Designing a minibinder against a HicA family toxin

The target is a type II toxin-antitoxin system HicA family toxin: MPTILLDQTNASLHTSKAAKRCEEVVKLLEGLGFQVRDGKCPGHKIYTHPGLPDFRSGSFNCEHGKNPQIKLAYISNILRVLSEHDSALRAYLER

The starting binder is: SLYEELIEFYEKNKKIFDKFGISLEEFLDNVAGYAIDKDGNIAFEVFNEGGIILVYDNDIYYPEENDDLYEYYEDFSDEEYEKIREEYRRQ

Here is the predicted structure of the unmutated complex.
């Protein structure tokens, strides 16, 4: 059976692209084993993954304010990263 | 226009785009915004299969290794992103 967490993350990102909160995306990524850190610029996030040999790093910007959101292009890129590294992610999550 | 600026940027940096096999269409489909360093130089953020890269002066920079070079980031709005694609299709 495929890993439910990865399936749920893909579904969440697809259905909520336009209104996704930055904090929520960070939690979704961390739940998949991504390491998310703050960059130098306020609101800039950098993510890496120790279980994905072909993935270097990704980033996104959180808008300022009390309820920061992420633009669609970054959500689409995250979905591409999940799709491109699907097998390695599933192997990591089953370990 | 943003489209014309992106075309000029692609042409100026053609060497690195050719090295990475990134066509003009791929660049326009995958450019997310830009970053500005302390001297005012602009690097464009470009999505690729290995994550995201920053392109500047015919070279690429990975965010994990180069985050401290940039003072400011600006993302294209969803409307700007779609407008870029519209203008490309008209060519």
């Amino acid at each position: 059976m495929p890993t439910i967490l990865l399936d749920q993350t893909n579904a969440s990102l697809h259905t909520s692209k336009a209104a996704k909160r930055c904090e929520e995306v960070v939690k979704l990524l961390e739940g998949l084993g991504f390491q998310v850190r703050d960059g130098k610029c306020p609101g800039h996030k950098i993510y890496t993954h120790p279980g994905l040999p072909d993935f270097r790093s990704g980033s996104f910007n959180c808008e300022h304010g009390k309820n920061p959101q992420i633009k669609l292009a970054y959500i689409s890129n995250i979905l591409r990263v999940l799709s491109e590294h699907d097998s390695a992610l599933r192997a990591y999550l089953e370990r | 226009s943003l489209y014309e600026e992106l075309i000029e940027f692609y042409e100026k940096n053609k060497k690195i785009f050719d090295k990475f096999g990134i066509s003009l269409e791929e660049f326009l489909d995958n450019v997310a915004g830009y970053a500005i360093d302390k001297d005012g130089n602009i690097a464009f953020e470009v999505f690729n299969e290995g994550g995201i890269i920053l392109v500047y002066d015919n070279d690429i920079y990975y965010p994990e290794e180069n985050d401290d070079l940039y003072e400011y980031y600006e993302d294209f709005s969803d409307e700007e992103y779609e407008k870029i694609r519209e203008e490309y299709r008209r060519q």

Every structure and outcome here reflects how a computer model sees the interface, and none comes from an experiment.

Problem: What does changing the binder's loop residue asparagine 48 to glutamine do?

Solution: Predicted affinity is about the same. Asn48 has no stable contact, and the longer Gln48 only grazes the target's Asn77 and Glu84. The starting design remains the reference, the best so far and the basis for the next mutant.

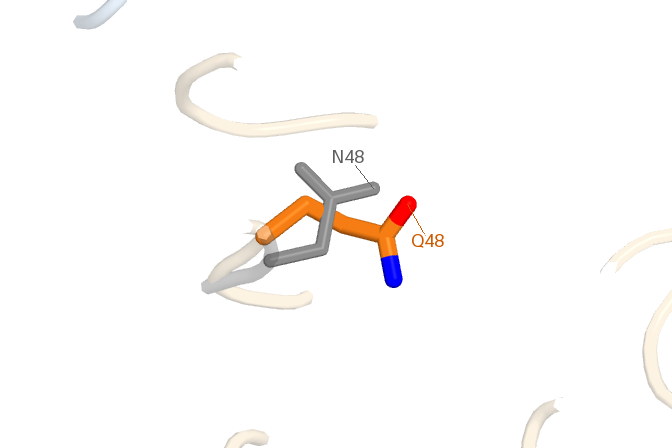
Asparagine 48 to glutamine, with the old side chain gray and the new orange; target residues, blue in close-ups, are too distant to appear here. These views use one predicted model apiece and draw its polar contacts as dashes; the discussion ignores those that don't recur across predictions.

Problem: How does the binder respond to changing glutamate 65 to leucine, in its third helix?

Solution: Computed binding goes up, and this mutant becomes the reference. Glu65 forms a salt bridge with the target's Arg56, which Leu65 hardly reaches. That bridge is evidently dispensable, though the contacts do not explain the gain.

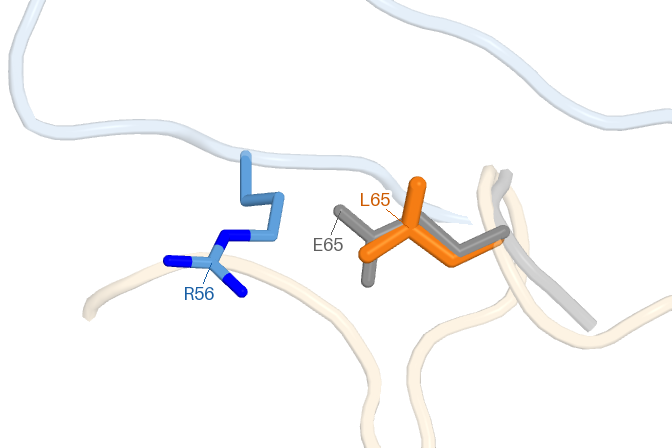
Glutamate 65 to leucine, beside target Arg56.

Problem: What follows from changing glutamate 49 to glycine in a binder loop?

Solution: Computed binding holds roughly level, so Glu49 stays. Glycine removes a negative charge near the target's Glu84 but also loses a backbone hydrogen bond to target His85. The two effects may cancel.

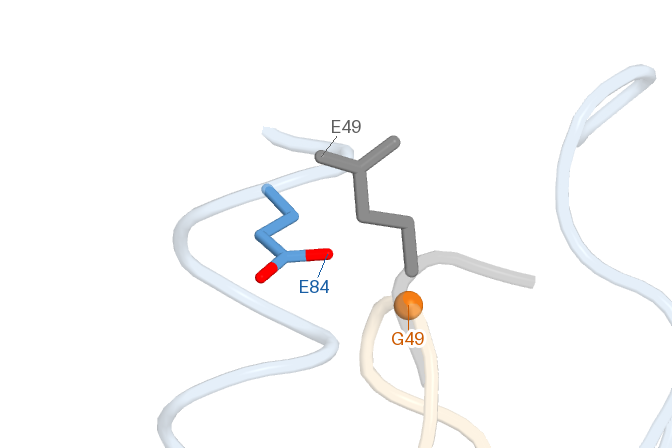
Glutamate 49 to glycine, beside target Glu84.

Problem: How does a mutant fare that combines glutamate 64 to lysine and aspartate 67 to glutamate, in the third helix, with glutamate 71 to tryptophan, in the fifth strand?

Solution: It is a far poorer predicted binder, with no reliable placement on the target. In the reference, binder Glu64 and Glu71 form salt bridges with target Arg56 and Lys40 respectively, while Asp67 hydrogen-bonds to target His44 and the Lys40 backbone. Losing negative charge against this basic surface plausibly hurts, but no single replacement can be blamed.

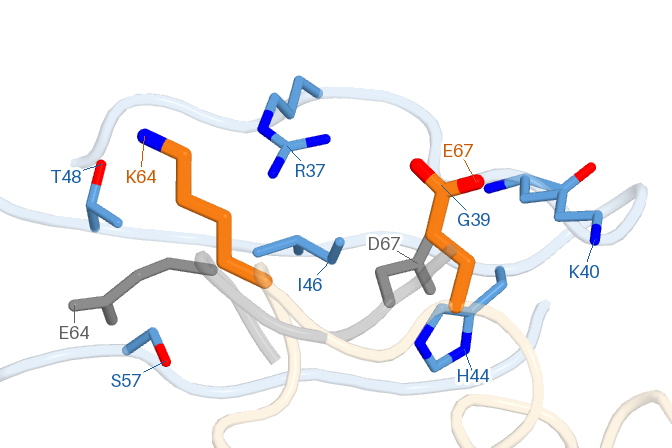
Glutamate 64 to lysine and aspartate 67 to glutamate, overlaid on the reference pose near target Arg37, Lys40, His44 and Ser57.

Problem: Does changing aspartate 78 to glutamate, in the binder's fourth helix, matter?

Solution: Predicted affinity hardly moves, and the reference stands. Asp78 rests against target Leu72 and hydrogen-bonds to its backbone, whereas Glu78 finds no lasting partner. This contact therefore seems to contribute little.

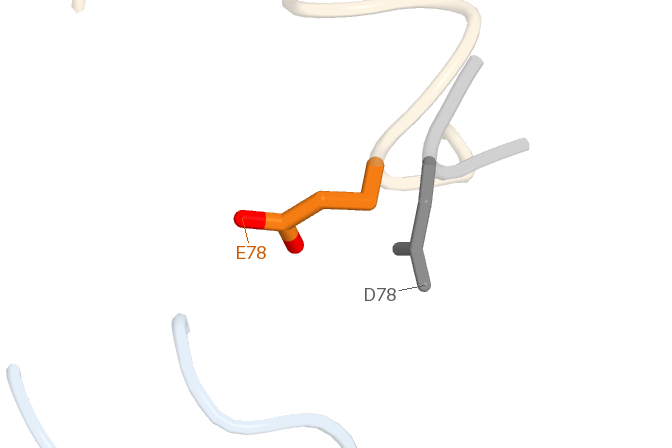
Aspartate 78 to glutamate, with the reference overlaid on the mutant's pose.

Problem: What is the effect of glutamate 45 to proline, in the binder's second strand?

Solution: Computed binding goes down sharply. Glu45 hydrogen-bonds to target Tyr74, while the mutant has no dependable bound arrangement. Proline lacks a backbone amide hydrogen and restricts backbone shape, so it may disrupt the strand as well as removing that bond.

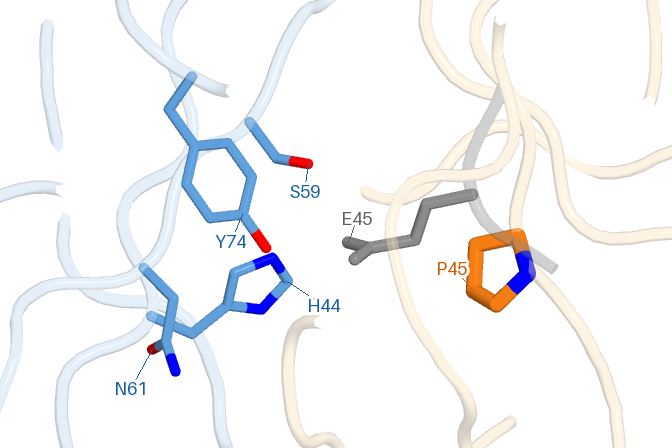
Glutamate 45 to proline, near target His44, Ser59, Asn61 and Tyr74.

Problem: What if valine 31 to isoleucine, in a loop, comes with alanine 32 to arginine, in the first strand, and glutamate 45 to methionine?

Solution: Predicted affinity is lower, and all three are dropped. Arg32 keeps alanine's packing against target Tyr74, adds Ala73 and hydrogen-bonds to Asn77. However, Met45 loses the hydrogen bond to Tyr74, and Ile31 loses valine's faint contact with Ala73. The new contacts do not ensure a gain, and the individual effects cannot be separated.

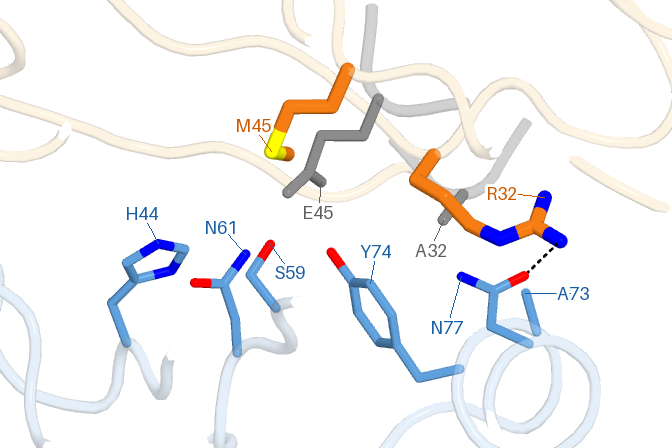
Alanine 32 to arginine and glutamate 45 to methionine, near target Asn61, Ala73, Tyr74 and Asn77.

Problem: What comes of two loop replacements, glycine 50 to tyrosine and tyrosine 62 to glutamine, together with aspartate 78 to isoleucine?

Solution: This mutant is a much poorer predicted binder, and its position on the target is uncertain. In the reference, Gly50 bonds backbone to backbone with target Arg56, Tyr62 lies against that arginine, and Asp78 meets target Leu72. Disturbing two partners of Arg56 may be costly, though any of the three replacements could be responsible.

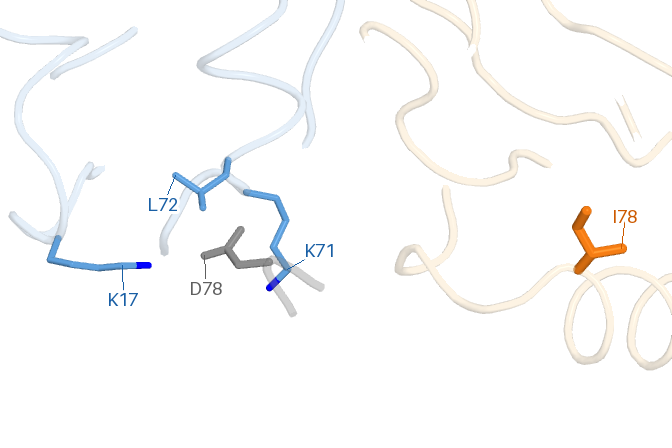
Aspartate 78 to isoleucine, overlaid on the reference pose near target Lys17, Lys71 and Leu72.

Problem: How does tyrosine 73 to glutamine, in the binder's fifth strand, turn out?

Solution: Computed binding goes down. Tyr73 nestles against the target's Cys41, His44 and Asn61 and hydrogen-bonds to His44. Gln73 still touches Cys41 and bonds to Asn61 but leaves His44, while binder Asp67 loses contacts with target Gly39 and Lys40. The broad ring probably fills this patch better than a flexible amide.

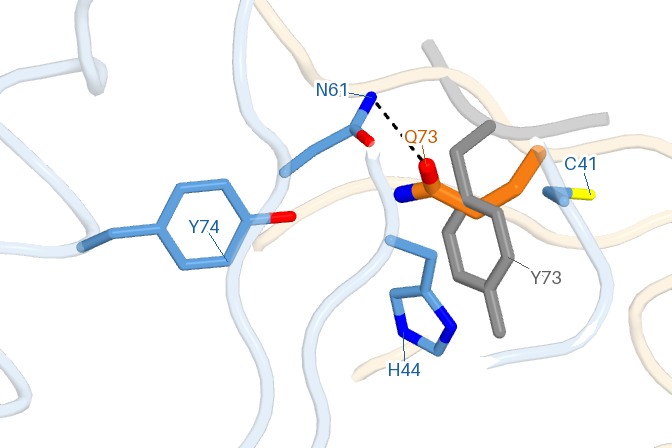
Tyrosine 73 to glutamine, near target Cys41, His44 and Asn61.

Problem: What happens when alanine 32 to leucine and glycine 50 to valine accompany isoleucine 52 to threonine, in the third strand?

Solution: Predicted affinity is much higher, and all three enter the reference. Val50 keeps the backbone bond to target Arg56 and adds one to Ser57. Like isoleucine, Thr52 pairs with the Ser57 backbone and touches Gly58, but it trades packing against target Ser59 for a hydrogen bond to its backbone. Leu32 only brushes target Tyr74, where alanine packed.

Better pairing along this target strand may explain the gain, although no replacement is tested alone. The bond from binder Glu45 to Tyr74 disappears, suggesting that it is not essential.

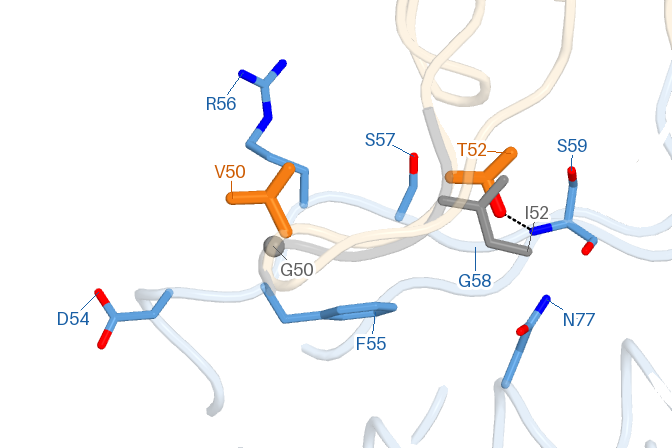
Isoleucine 52 to threonine and glycine 50 to valine, along target Arg56, Ser57, Gly58 and Ser59.

Problem: What does phenylalanine 47 to lysine do in the binder's second strand?

Solution: Computed binding falls steeply. Phe47 lies across Asn77, Arg80 and Val81 on a target helix. Lys47 reaches the first two but loses Val81. The likely costs are lost hydrophobic packing and a positive charge placed beside Arg80.

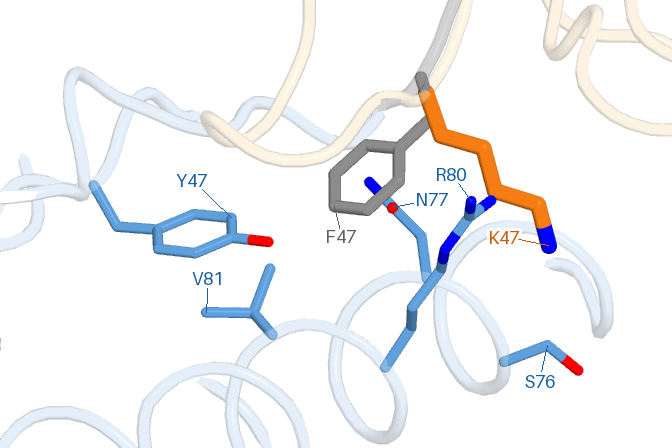
Phenylalanine 47 to lysine, near target Asn77, Arg80 and Val81.

Problem: Does asparagine 30 to glutamine, in the binder's second helix, make a difference?

Solution: The mutant is a poorer predicted binder. Asn30 hydrogen-bonds to target Arg80, which Gln30 scarcely contacts. Both carry an amide, so the extra carbon presumably moves that group out of position.

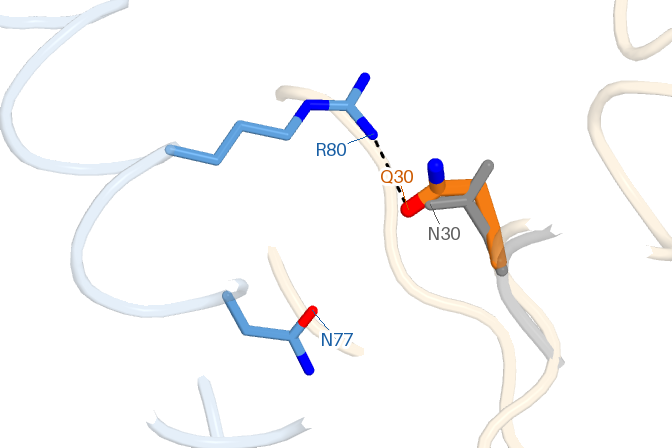
Asparagine 30 to glutamine, near target Asn77 and Arg80.

Problem: Where does glutamate 64 to aspartate lead?

Solution: Predicted affinity is higher, making this the new reference. Asp64 retains the salt bridge to target Arg56 and the hydrogen bonds to Arg37 and Ser57. It adds a backbone hydrogen bond with Ser57, as binder Val50 loses its own. The shorter acid may fit this strand more snugly while preserving the charge.

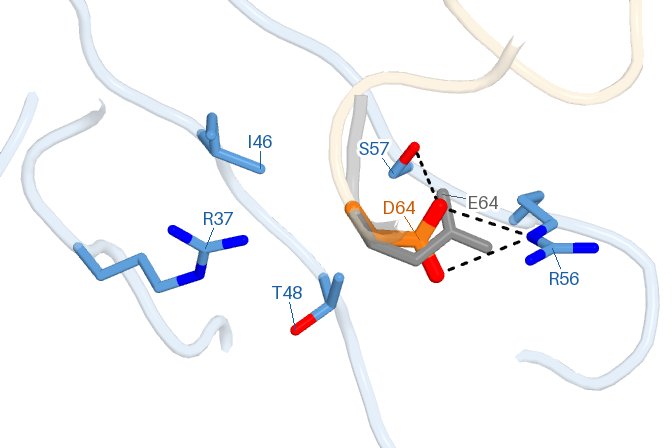
Glutamate 64 to aspartate, near target Arg37, Arg56 and Ser57.

Problem: How does the binder take proline 63 to valine, in its third helix?

Solution: Predicted affinity is far lower. Pro63 sits against target Ile46 and Ser59, whereas Val63 meets Ser57 instead. Binder Asp67, Asp68 and Tyr73 also lose contacts, suggesting that the rigid proline ring helps position the stretch that follows it.

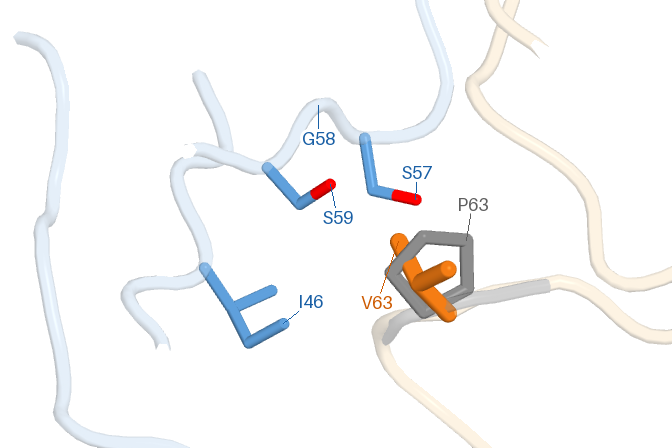
Proline 63 to valine, near target Ile46, Ser57 and Ser59.

Problem: What results from glutamate 71 to aspartate, in the binder's fifth strand?

Solution: Computed binding is essentially unchanged, and Glu71 stays. Either acid forms the salt bridge to target Lys40, perhaps because the flexible lysine accommodates both lengths.

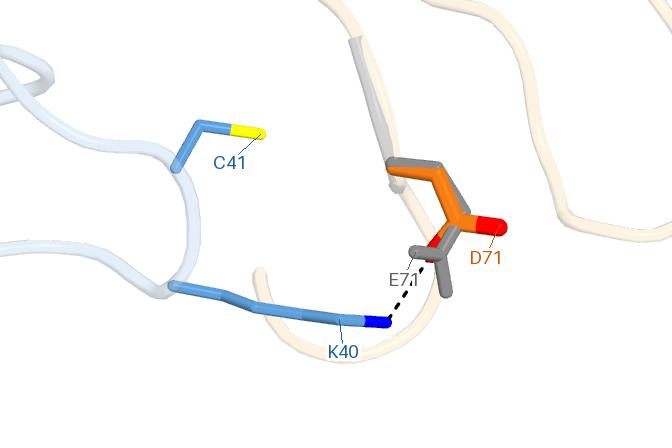
Glutamate 71 to aspartate, near target Lys40 and Cys41.

Problem: How do valine 50 to methionine and threonine 52 to serine fare alongside tyrosine 81 to glutamine, in the fourth helix?

Solution: Together they give a poorer predicted binder, so the reference is kept. The backbone bonds to target Arg56 and Ser57 survive, but Ser52 lacks threonine's contacts with Gly58 and Ser59, and Gln81 only skims target Ala73, where Tyr81 packed. Either loss could matter, and Met50 cannot be ruled out.

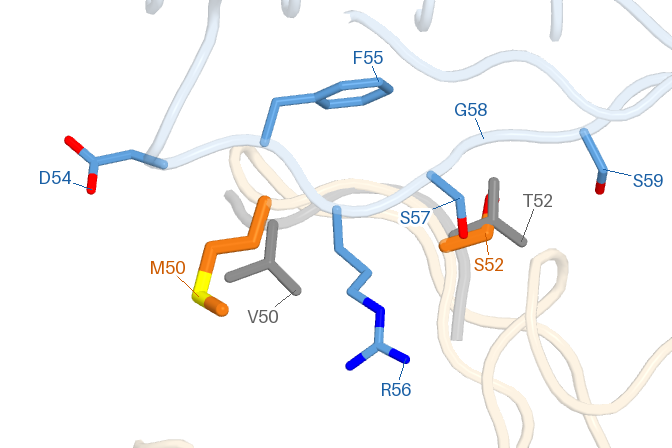
Threonine 52 to serine and valine 50 to methionine, along target Arg56, Ser57, Gly58 and Ser59.

The best design overall, a far better predicted binder than the start, carries Leu32, Val50, Thr52, Asp64 and Leu65 and has a confidently modelled interface: SLYEELIEFYEKNKKIFDKFGISLEEFLDNVLGYAIDKDGNIAFEVFNEVGTILVYDNDIYYPDLNDDLYEYYEDFSDEEYEKIREEYRRQ

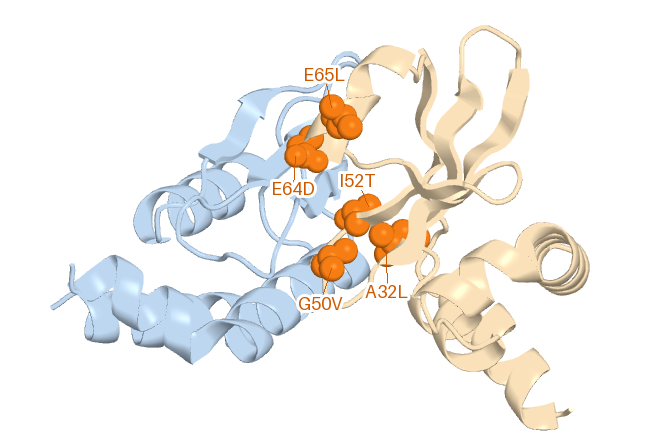
The final complex, with the target pale blue, the binder pale orange and side chains that differ from the start as orange spheres.

The predictions favor a binder that pairs its backbone with the target's Arg56 to Ser59 stretch. Binder Val50 and Thr52 do this, though their benefit appears only jointly with Leu32. Nearby, the favored binder residues are a rigid proline at 63 against target Ile46 and Ser59, a short acid at 64 facing Arg56, and either acid at 71 facing Lys40. Not every salt bridge helps, since leucine outperforms glutamate at 65.

The predictions also favor aromatic rings at binder positions 47, against the target helix bearing Val81, and 73, against target Cys41 and His44, plus a short amide at 30 for target Arg80. They argue against trading those rings for lysine and glutamine respectively, lengthening Asn30, giving up Pro63 for valine, putting proline into the strand at 45 and, less certainly, removing the acids at 64 and 71 together.